The target is a bacterial DUF5678 domain-containing protein.

Target sequence: MTDQPMRITMEEVTDPAELAQAREQDERFARNSAWLQRHATEIYTRYRGKCICVAGEELFTADSPEEALSQARAAHPEEGGSILMRYIPREKVARIYAY

Starting nanobody (VHH) sequence: QVQLVESGGGLVQPGGSLRLSCAASGFPPFTFPNYSMGWFRQAPGQGLEAVAAISGLEGRTYYADSVKGRFTISRDNSKNTLYLQMNSLRAEDTAVYYCAAAERPDIYSASDADYWGQGTLVTVSS

Co-folded model of the target and the binder:
């Protein structure tokens, strides 16, 4: 029996504004992930070998992850950490982006 | 299969420094930045304590009050690696240090973590 409930005491962050911001980031990330799932067949067919980002439920593609991220940040500065990043394989593979 | 492996622990005198690394592997290419990361520790006979956390993309950091100003969390997304620079070490920092990852913008608690390393021992002693 090695598993025990882990209790974390980060120094208290109970500020309602910080908690609301974290919730908004989680929700934006989830919307972007769901958006990608809905469009996965098209995206994984059309953009083989490309890096992609999804922000604001909008797709950005480039040859490098840095460039795709830069495009996404420029278009959606509010997305912050909610930007979803993926590489589309050159060869057809089973789902590799599933969570 | 995602794996997290900590390294850099050891024996150090009070006031000394150590740098911990956490090497991540098995993530799909370029997806490491989607993961928030954290360092947690467990001293002998104690529960698990959060030490520091860092977001994947924005670089937002959180620290336990007991380590603020002495420890610095950082990450290199090009190397899939998380770091913890520990300065001005004290006997109370003695613990097994664990790396954790969560697929969400921020990690707030151990229960958020999807993946854990096996830990690296840090002993601060004369």
């Amino acid at each position: 029996m090695t598993d025990q409930p882990m209790r974390i005491t980060m120094e208290e962050v109970t500020d309602p504004a910080e908690l609301a911001q974290a919730r908004e980031q989680d929700e934006r990330f989830a919307r972007n992930s769901a958006w990608l799932q809905r469009h996965a067949t098209e995206i994984y067919t059309r953009y083989r070998g490309k890096c992609i980002c999804v922000a604001g439920e909008e797709l950005f593609t480039a040859d490098s992850p840095e460039e795709a991220l830069s495009q996404a940040r420029a278009a959606h500065p509010e997305e912050g950490g909610s930007i979803l990043m993926r590489y589309i394989p050159r060869e057809k593979v089973a789902r590799i982006y599933a969570y | 299969q995602v794996q997290l492996v900590e390294s850099g622990g050891g024996l150090v005198q009070p006031g000394g420094s150590l740098r911990l690394s956490c090497a991540a592997s098995g993530f799909p290419p370029f997806t490491f930045p989607n993961y928030s990361m954290g360092w947690f520790r467990q001293a002998p006979g104690q529960g698990l304590e959060a030490v520091a956390a860092i977001s994947g993309l924005e670089g937002r950091t959180y620290y336990a009050d007991s380590v603020k100003g002495r420890f610095t969390i950082s990450r290199d997304n090009s190397k899939n690696t998380l770091y913890l620079q520990m300065n001005s070490l004290r006997a109370e920092d003695t613990a097994v240090y664990y790396c954790a990852a969560a697929e969400r913008p921020d990690i707030y608690s151990a229960s958020d973590a999807d993946y854990w390393g096996q830990g690296t021992l840090v002993t601060v002693s004369s």

Every verdict on binding here is computed from predicted structures, so neither the structures nor the outcomes are measurements.

## Round 1: F30→I/E103→W

In the binder's CDR1, F30 rests against target C51, P65 and Y87. In CDR3, E103 touches target F29 and forms a salt bridge with target R86. The predicted affinity class for F30→I/E103→W is unaltered, so the starting design remains the baseline.

I30 keeps the same neighbours and adds target R86, while W103 trades the salt bridge for packing against target F29, L84, R86 and Y99. The extra packing may simply offset the lost charge pair.

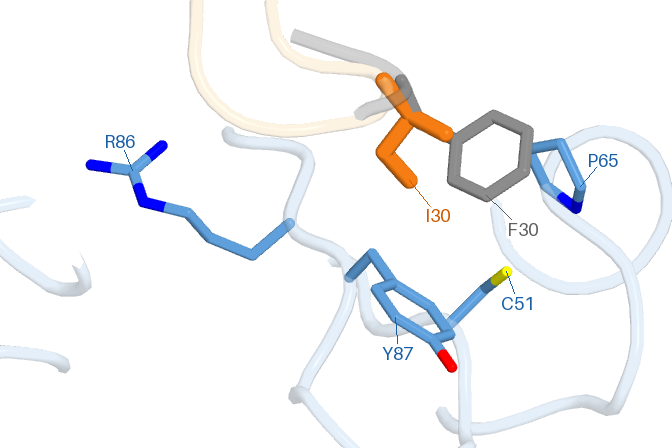
F30→I beside target C51, P65, R86 and Y87, with the old side chain gray, the new one orange and target residues blue. Throughout, dashed lines are the polar contacts of just the one model drawn; the text counts only contacts that most of the models share.

## Round 2: N34→Q/D106→F

N34 in CDR1 touches target F29 and M85 and hydrogen-bonds to the latter's backbone, while D106 in CDR3 only grazes target Q25. For binding to the target, N34→Q/D106→F is predicted to be beneficial, and it becomes the baseline.

Q34 keeps the backbone bond, and F106 settles against target M10 and A22. Replacing an underused carboxylate with a ring that covers nonpolar surface is a plausible reason for the gain, though neither swap is tested alone.

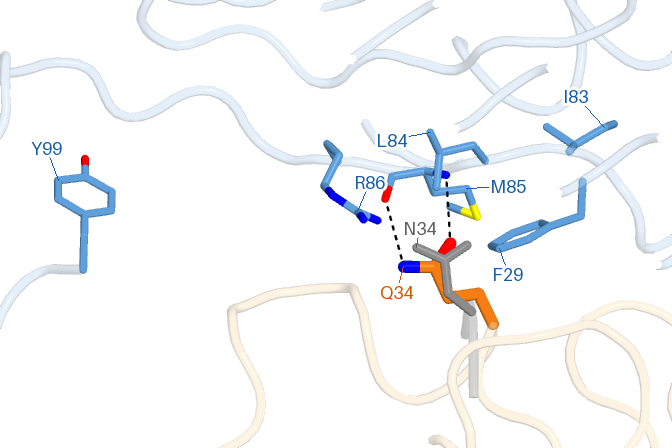
N34→Q near target F29, I83, L84, M85 and R86.

## Round 3: P28→E/P29→E/A113→M

P28 in CDR1 and A113 in CDR3 have no lasting target contact, and the binder's P29 just brushes target Y87. For this variant, predicted affinity relative to the baseline stays level, and the swaps are not kept.

The new side chains engage the target no more than the old ones, which probably explains the tie.

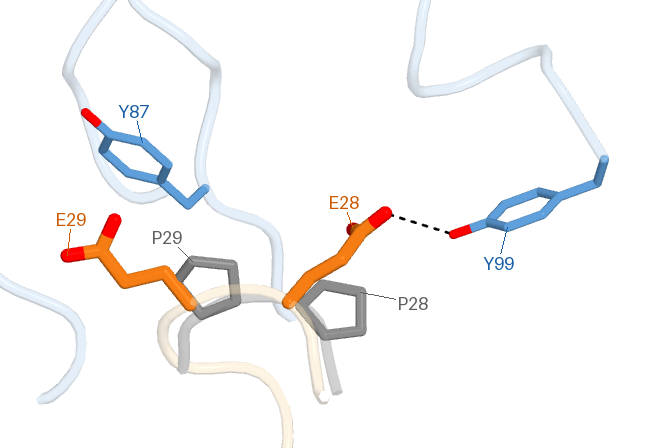
P28→E/P29→E with target Y87 and Y99.

## Round 4: F106→Y/Y108→N

Both swaps are in CDR3, where F106 meets target M10 and A22. Y108 lies across target E11, L19, A22, R23 and D26 and hydrogen-bonds to the target backbone at M10, A22 and R23. Modelled affinity for F106→Y/Y108→N is compromised, so the baseline stands.

Y106 keeps the phenylalanine's partners, but N108 retains only target E11 and the backbone bond to target M10. The likeliest cost is that asparagine is too small to cover the helix as a ring does.

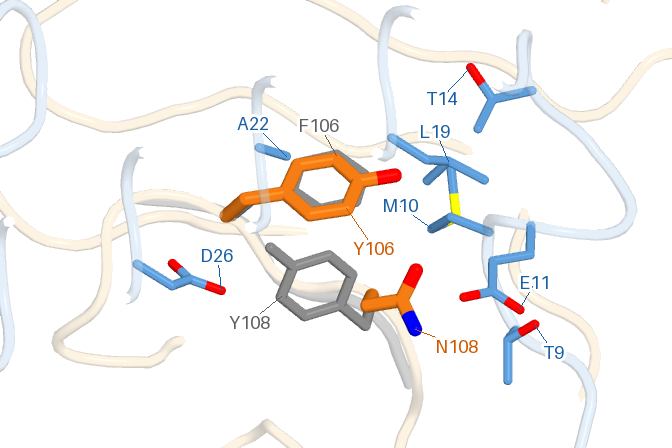
F106→Y/Y108→N among target M10, E11, L19, A22 and D26.

## Round 5: P29→E/T31→L/P33→I

Of these CDR1 residues, P29 skims target Y87, while T31 and P33 have no consistent partner. In the prediction, the three swaps are inconsequential for binding, and the baseline is unchanged.

L31 now reaches target M85 and R86, I33 also meets that methionine, and E29 stays unengaged. The contacts don't explain why the added packing brings no gain.

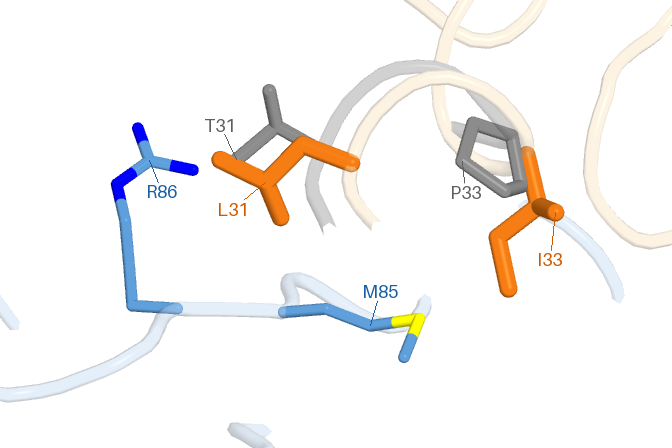
T31→L/P33→I next to target M85 and R86.

## Round 6: P105→H/F106→W

P105 in CDR3 nestles against target Q25, D26 and F29, and its neighbour F106 against target M10 and A22. For the P105→H/F106→W variant, computed affinity falls, and it is dropped.

No reliable binding arrangement emerges, so there are no new contacts to read. Both replacements are bulkier, and losing proline frees the backbone, so crowding or a looser loop could be responsible.

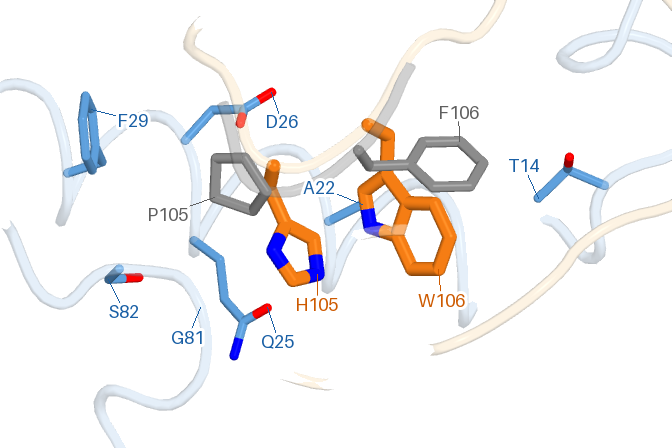
P105→H/F106→W with target A22, Q25, D26, F29 and G81.

## Round 7: F30→R

This swap replaces only the CDR1 ring that sits against target C51, P65 and Y87. The predicted affinity class for F30→R is severely compromised, and F30 stays.

The variant cannot be placed on the target with confidence. Since isoleucine is tolerated in round 1, a reasonable inference is that this largely nonpolar patch accepts another hydrophobic group but not a long, positively charged one.

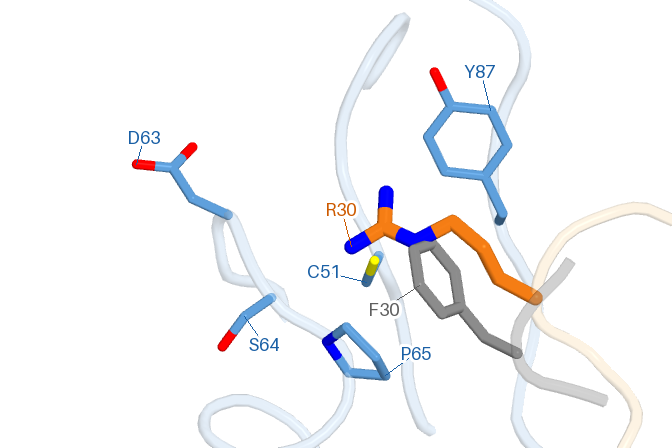
F30→R near target C51, D63, S64, P65 and Y87.

## Round 8: Y62→G/R104→Y/F106→Y

Y62 in CDR2 contacts target T14 and E18. In CDR3, R104 pairs with target D26, and F106 touches target M10 and A22. For binding, this combination is expected to be very harmful, and it is discarded.

The modelled complex is too uncertain to interpret. Glycine removes an entire aromatic side chain and tyrosine cannot make the arginine's salt bridge, so several losses may add up.

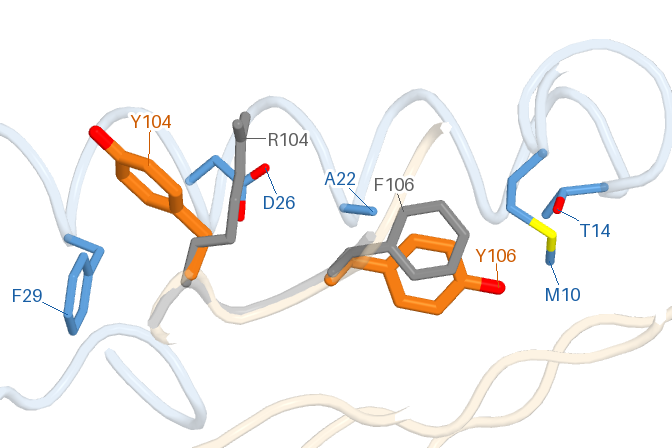
R104→Y/F106→Y with target M10, T14, A22, D26 and F29.

## Round 9: P28→E/P29→E/T31→L/Y108→F

The three CDR1 residues offer only P29's light touch on target Y87, whereas Y108 in CDR3 spans target E11, L19, A22, R23 and D26. For this variant, predicted affinity rises, and all four swaps enter the baseline.

CDR1 rearranges its contacts. E28 forms a salt bridge with target R95. E29 forms one with target R86, hydrogen-bonds to target Y44 and pairs backbone to backbone with target Y87. L31 takes over target P65 and Y87 as F30 moves to target R86.

F108 keeps most of the tyrosine's packing without its hydrogen bonds to target A22 and R23, suggesting that the ring matters more than the hydroxyl. The CDR1 swaps bring no gain in their earlier combinations, but that doesn't isolate F108 as the cause.

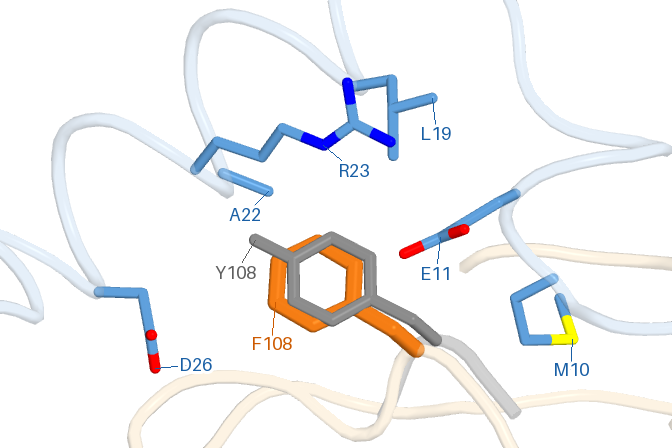
Y108→F against target M10, E11, L19, A22, R23 and D26.

## Round 10: F30→D/E58→S

The binder's F30 now leans on target F29 and R86. E58 in CDR2 hydrogen-bonds to target Q25 and lies against target G80 and G81. Computed affinity for F30→D/E58→S is compromised, so neither is kept.

D30 finds no stable partner, S58 hardly reaches target G81, and the binder's E29 loses its bonds to target Y44 and Y87. Both loops seem to lose grip, so the blame may be shared.

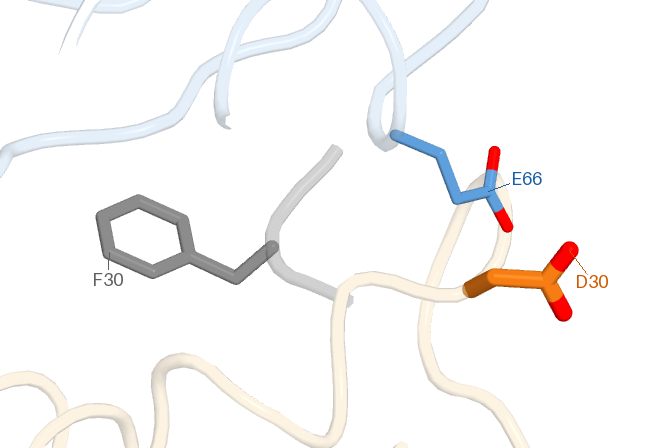
F30→D with target E66, the old binder laid onto the new pose.

## Round 11: L31→E/Q34→N/A113→F

L31 covers target P65 and Y87. Q34 touches target F29 and M85 and bonds to the target backbone at I83 and M85, while A113 is unengaged. For binding to the target, these swaps are modelled as harmful, and the baseline holds.

E31 only grazes target R86, N34 misses the bond to target I83, and F113 finds no partner. F30 returns to its original patch, and E29 lets go of target Y44 and Y87. Putting a charge in place of leucine and shortening the amide could both contribute.

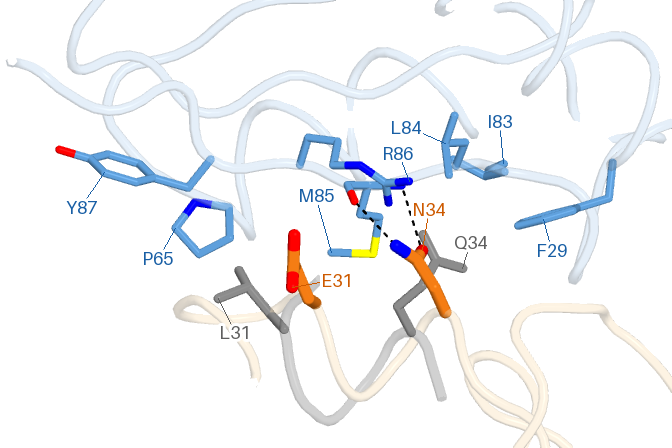
L31→E/Q34→N among target P65, I83, M85, R86 and Y87.

## Round 12: F30→L/R60→P/R104→Y/S109→D

F30 contacts target F29 and R86, and S109 in CDR3 contacts target T9. R60 in CDR2 lightly touches target E18 and Q21, as R104 does target D26 and F29. For this variant, expected affinity falls sharply, and it is set aside.

There is no trustworthy pose to inspect. Removing two arginines near acidic target residues while adding an aspartate may spoil the charge match, and proline could distort CDR2.

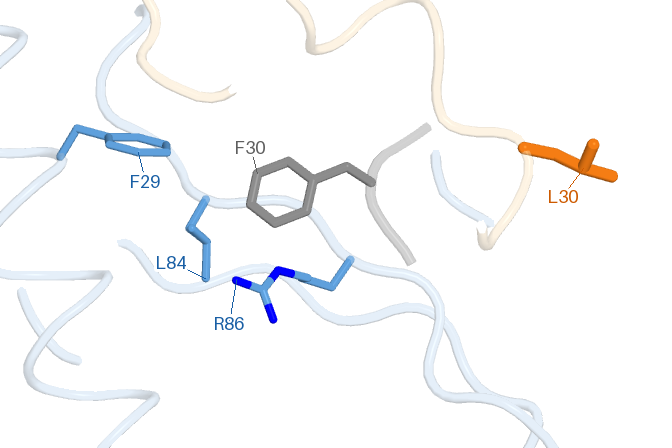
F30→L with target F29, L84 and R86, the variant laid onto the earlier design's pose.

## Round 13: E29→R/F30→W/E103→M/F106→M

The binder's E29 engages target Y44, R86, Y87 and P89, and F30 meets target F29 and R86. E103 brushes target F29, while F106 sits against target A22 and Q25. The predicted affinity class for this set is badly compromised, and nothing carries forward.

The binder shifts on the target. R29 and M106 lack stable contacts and M103 makes only glancing ones, although W30 occupies the target's C51, P65 and Y87 patch. Reversing a charge beside target R86 is one plausible contributor.

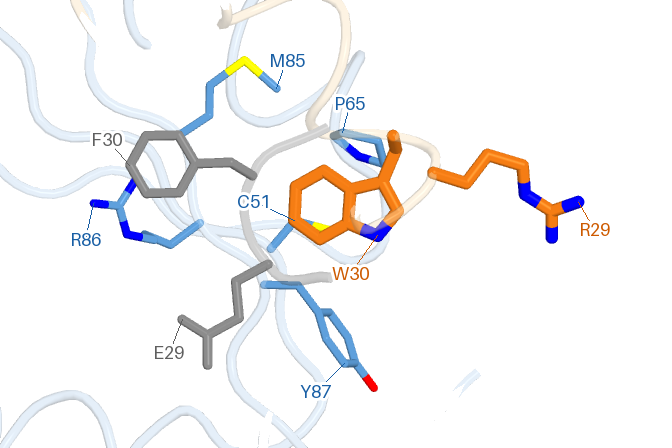
E29→R/F30→W with target C51, P65, R86 and Y87, the old binder laid onto the new pose.

## Round 14: A53→K/R60→F/R104→K/F106→L

A53 in CDR2 touches target M10, and F106 touches target A22 and Q25. R60 skims target E18 and Q21, and R104 skims target D26 and F29. For binding, the four swaps are predicted to be very harmful, and the baseline stays.

K53 and K104 form salt bridges with target E12 and D26 respectively, but the pose moves and F60 and L106 are left without partners. Framework A50 also loses its hold on target I8, T9 and M10. The new charge pairs apparently cannot repay the lost packing and backbone pairing.

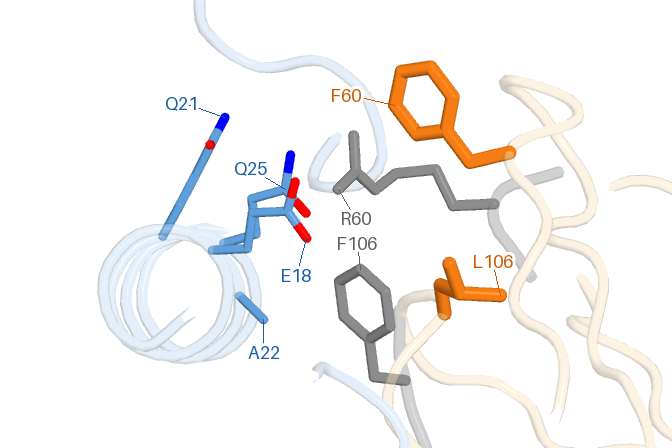
R60→F/F106→L near target E18, Q21, A22 and Q25.

## Round 15: E29→P/P33→V/F108→Y

E29 holds target Y44, R86, Y87 and P89, P33 touches target M85, and F108 covers target E11, L19, A22 and R23. For this variant, modelled affinity relative to the baseline falls, so it is not adopted.

V33 keeps target M85 and Y108 regains its bonds to the target helix, but P29 merely grazes target Y87 and L31 loses target P65. Losing the glutamate's network is the most visible explanation.

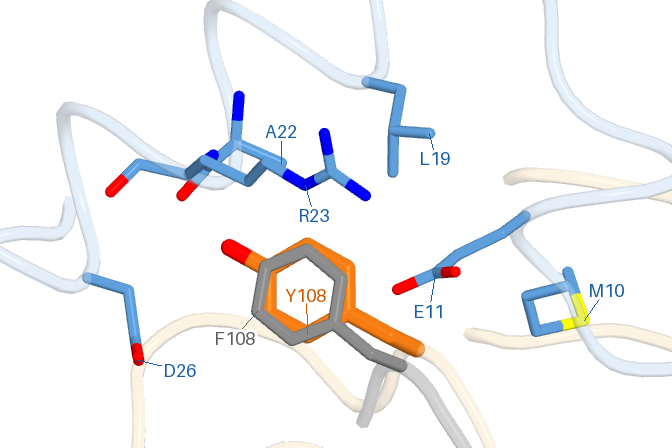
F108→Y beside target M10, E11, L19, A22, R23 and D26.

## Round 16: A102→V/A110→P/A113→M

None of these CDR3 alanines makes a lasting target contact. The predicted affinity class for the triple swap is improved, making it the new baseline.

P110 just brushes target T9, and V102 and M113 remain unengaged. Elsewhere, F30 regains target C51 and P65 and L57 gains target M85, while E29 loses its bonds to target Y44 and Y87. These contacts don't readily explain the gain. Proline and valine restrict the backbone, so they may help preshape CDR3.

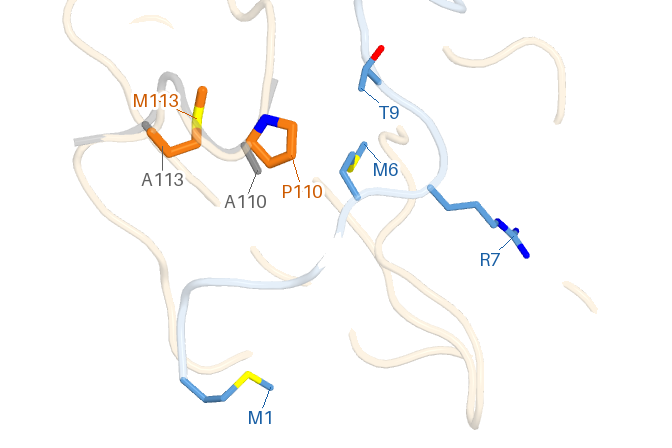
A110→P/A113→M with target M1, M6, R7 and T9.

## Round 17: Q34→A/P105→L/F108→Y

Q34 lies along target L84 and M85, bonding to the latter's backbone. P105 fits against target Q25, D26, F29 and G81, and F108 against target E11, L19, A22, R23 and D26. For binding, this trio is computed to be very harmful, and it is rejected.

The binder's placement becomes uncertain. Alanine cannot make the amide's hydrogen bonds, and replacing P105 again coincides with an unresolved pose, as in round 6, although neither round isolates it.

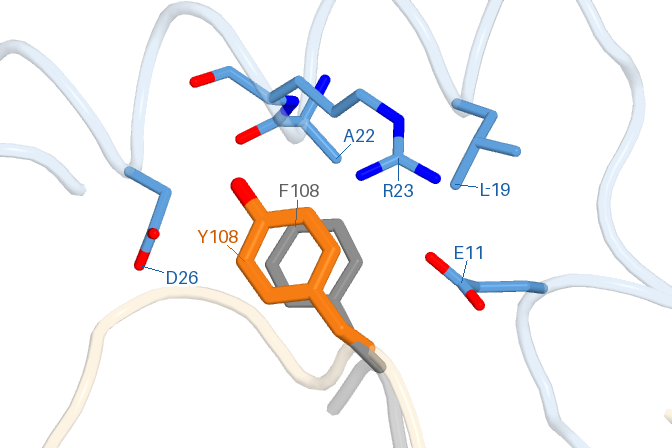
F108→Y with target E11, L19, A22, R23 and D26, the variant laid onto the earlier design's pose.

## Round 18: E58→D

E58 in CDR2 hydrogen-bonds to target Q25 and rests against target G80 and G81. For the E58→D variant, predicted affinity rises, and the swap joins the baseline.

D58 keeps the bond to target Q25 and adds one to the backbone of target G81. The shorter side chain probably positions the same carboxylate better against this glycine loop. CDR1 may contribute too, since E29 recovers its bonds to target Y44 and Y87 as F30 leaves target C51 and P65.

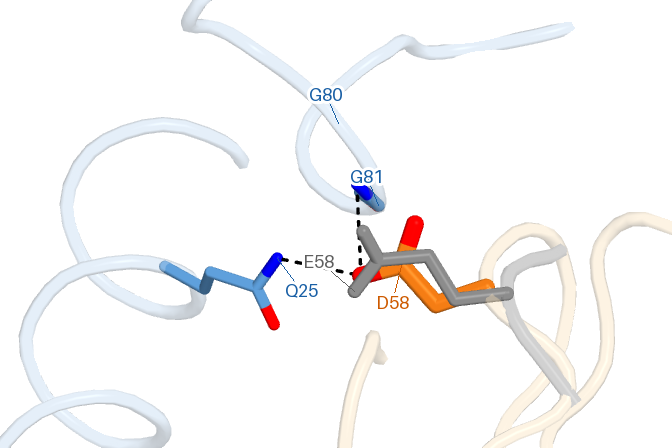
E58→D beside target Q25, G80 and G81.

## Round 19: E29→P/Q34→N/F108→Y/P110→A

Each swap restores a starting residue. E29 engages target Y44, Y87, P89 and R95, and Q34 bonds to the target backbone at I83 and M85. F108 covers target L19, A22, R23 and D26, and P110 touches target M6. Predicted affinity for this set is severely compromised, and the baseline is retained.

P29 and A110 have no stable partners, N34 loses target I83 and L84, and Y108 leaves target L19 and A22 while gaining target M10 and E11. Weakening several separate patches at once probably explains the size of the drop.

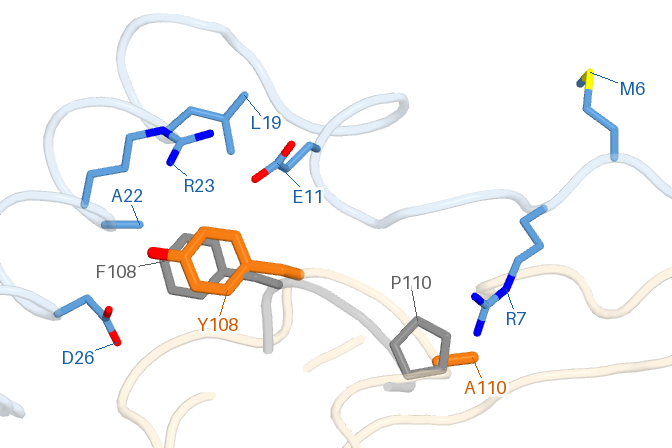
F108→Y/P110→A among target M6, E11, L19, A22, R23 and D26.

## What the predictions favor

The best design overall comes from round 18 and is predicted to bind far better than the start. It carries P28→E/P29→E/T31→L/N34→Q/E58→D/A102→V/D106→F/Y108→F/A110→P/A113→M.

Final sequence: QVQLVESGGGLVQPGGSLRLSCAASGFEEFLFPQYSMGWFRQAPGQGLEAVAAISGLDGRTYYADSVKGRFTISRDNSKNTLYLQMNSLRAEDTAVYYCAAVERPFIFSPSDMDYWGQGTLVTVSS

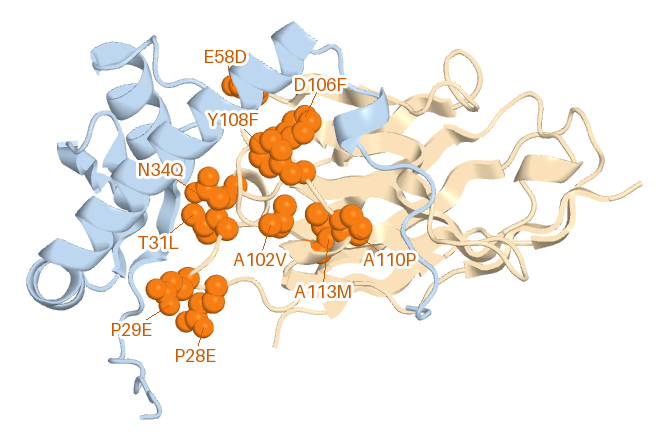
The whole final complex, with the target pale blue, the binder pale orange and side chains that differ from the start as orange spheres.

In CDR3, the predictions favor a nonpolar face against the target helix from L19 to F29, with proline at 105 and phenylalanines at 106 and 108. Beside it, the binder's E103 and R104 pair with target R86 and D26. The target's M6 to M10 stretch is held by backbone bonds from framework L48 and A50, plus nonpolar contacts from the binder's F40, A53, I107 and P110.

In CDR1, they favor glutamate at 29 for target Y44 and the nearby arginines, hydrophobic residues at 30 and 31, and glutamine at 34 to reach the target backbone at I83 and M85. In CDR2, they favor aspartate at 58 between target Q25 and G81.

Only the benefit of D58 and the cost of R30 rest on single swaps, so the other preferences are less certain. With that caveat, the predictions argue against charge at binder positions 30, 31 and 53, replacing P105, giving up the rings at 62, 106 or 108, and returning to proline at 29 once the glutamate is engaged.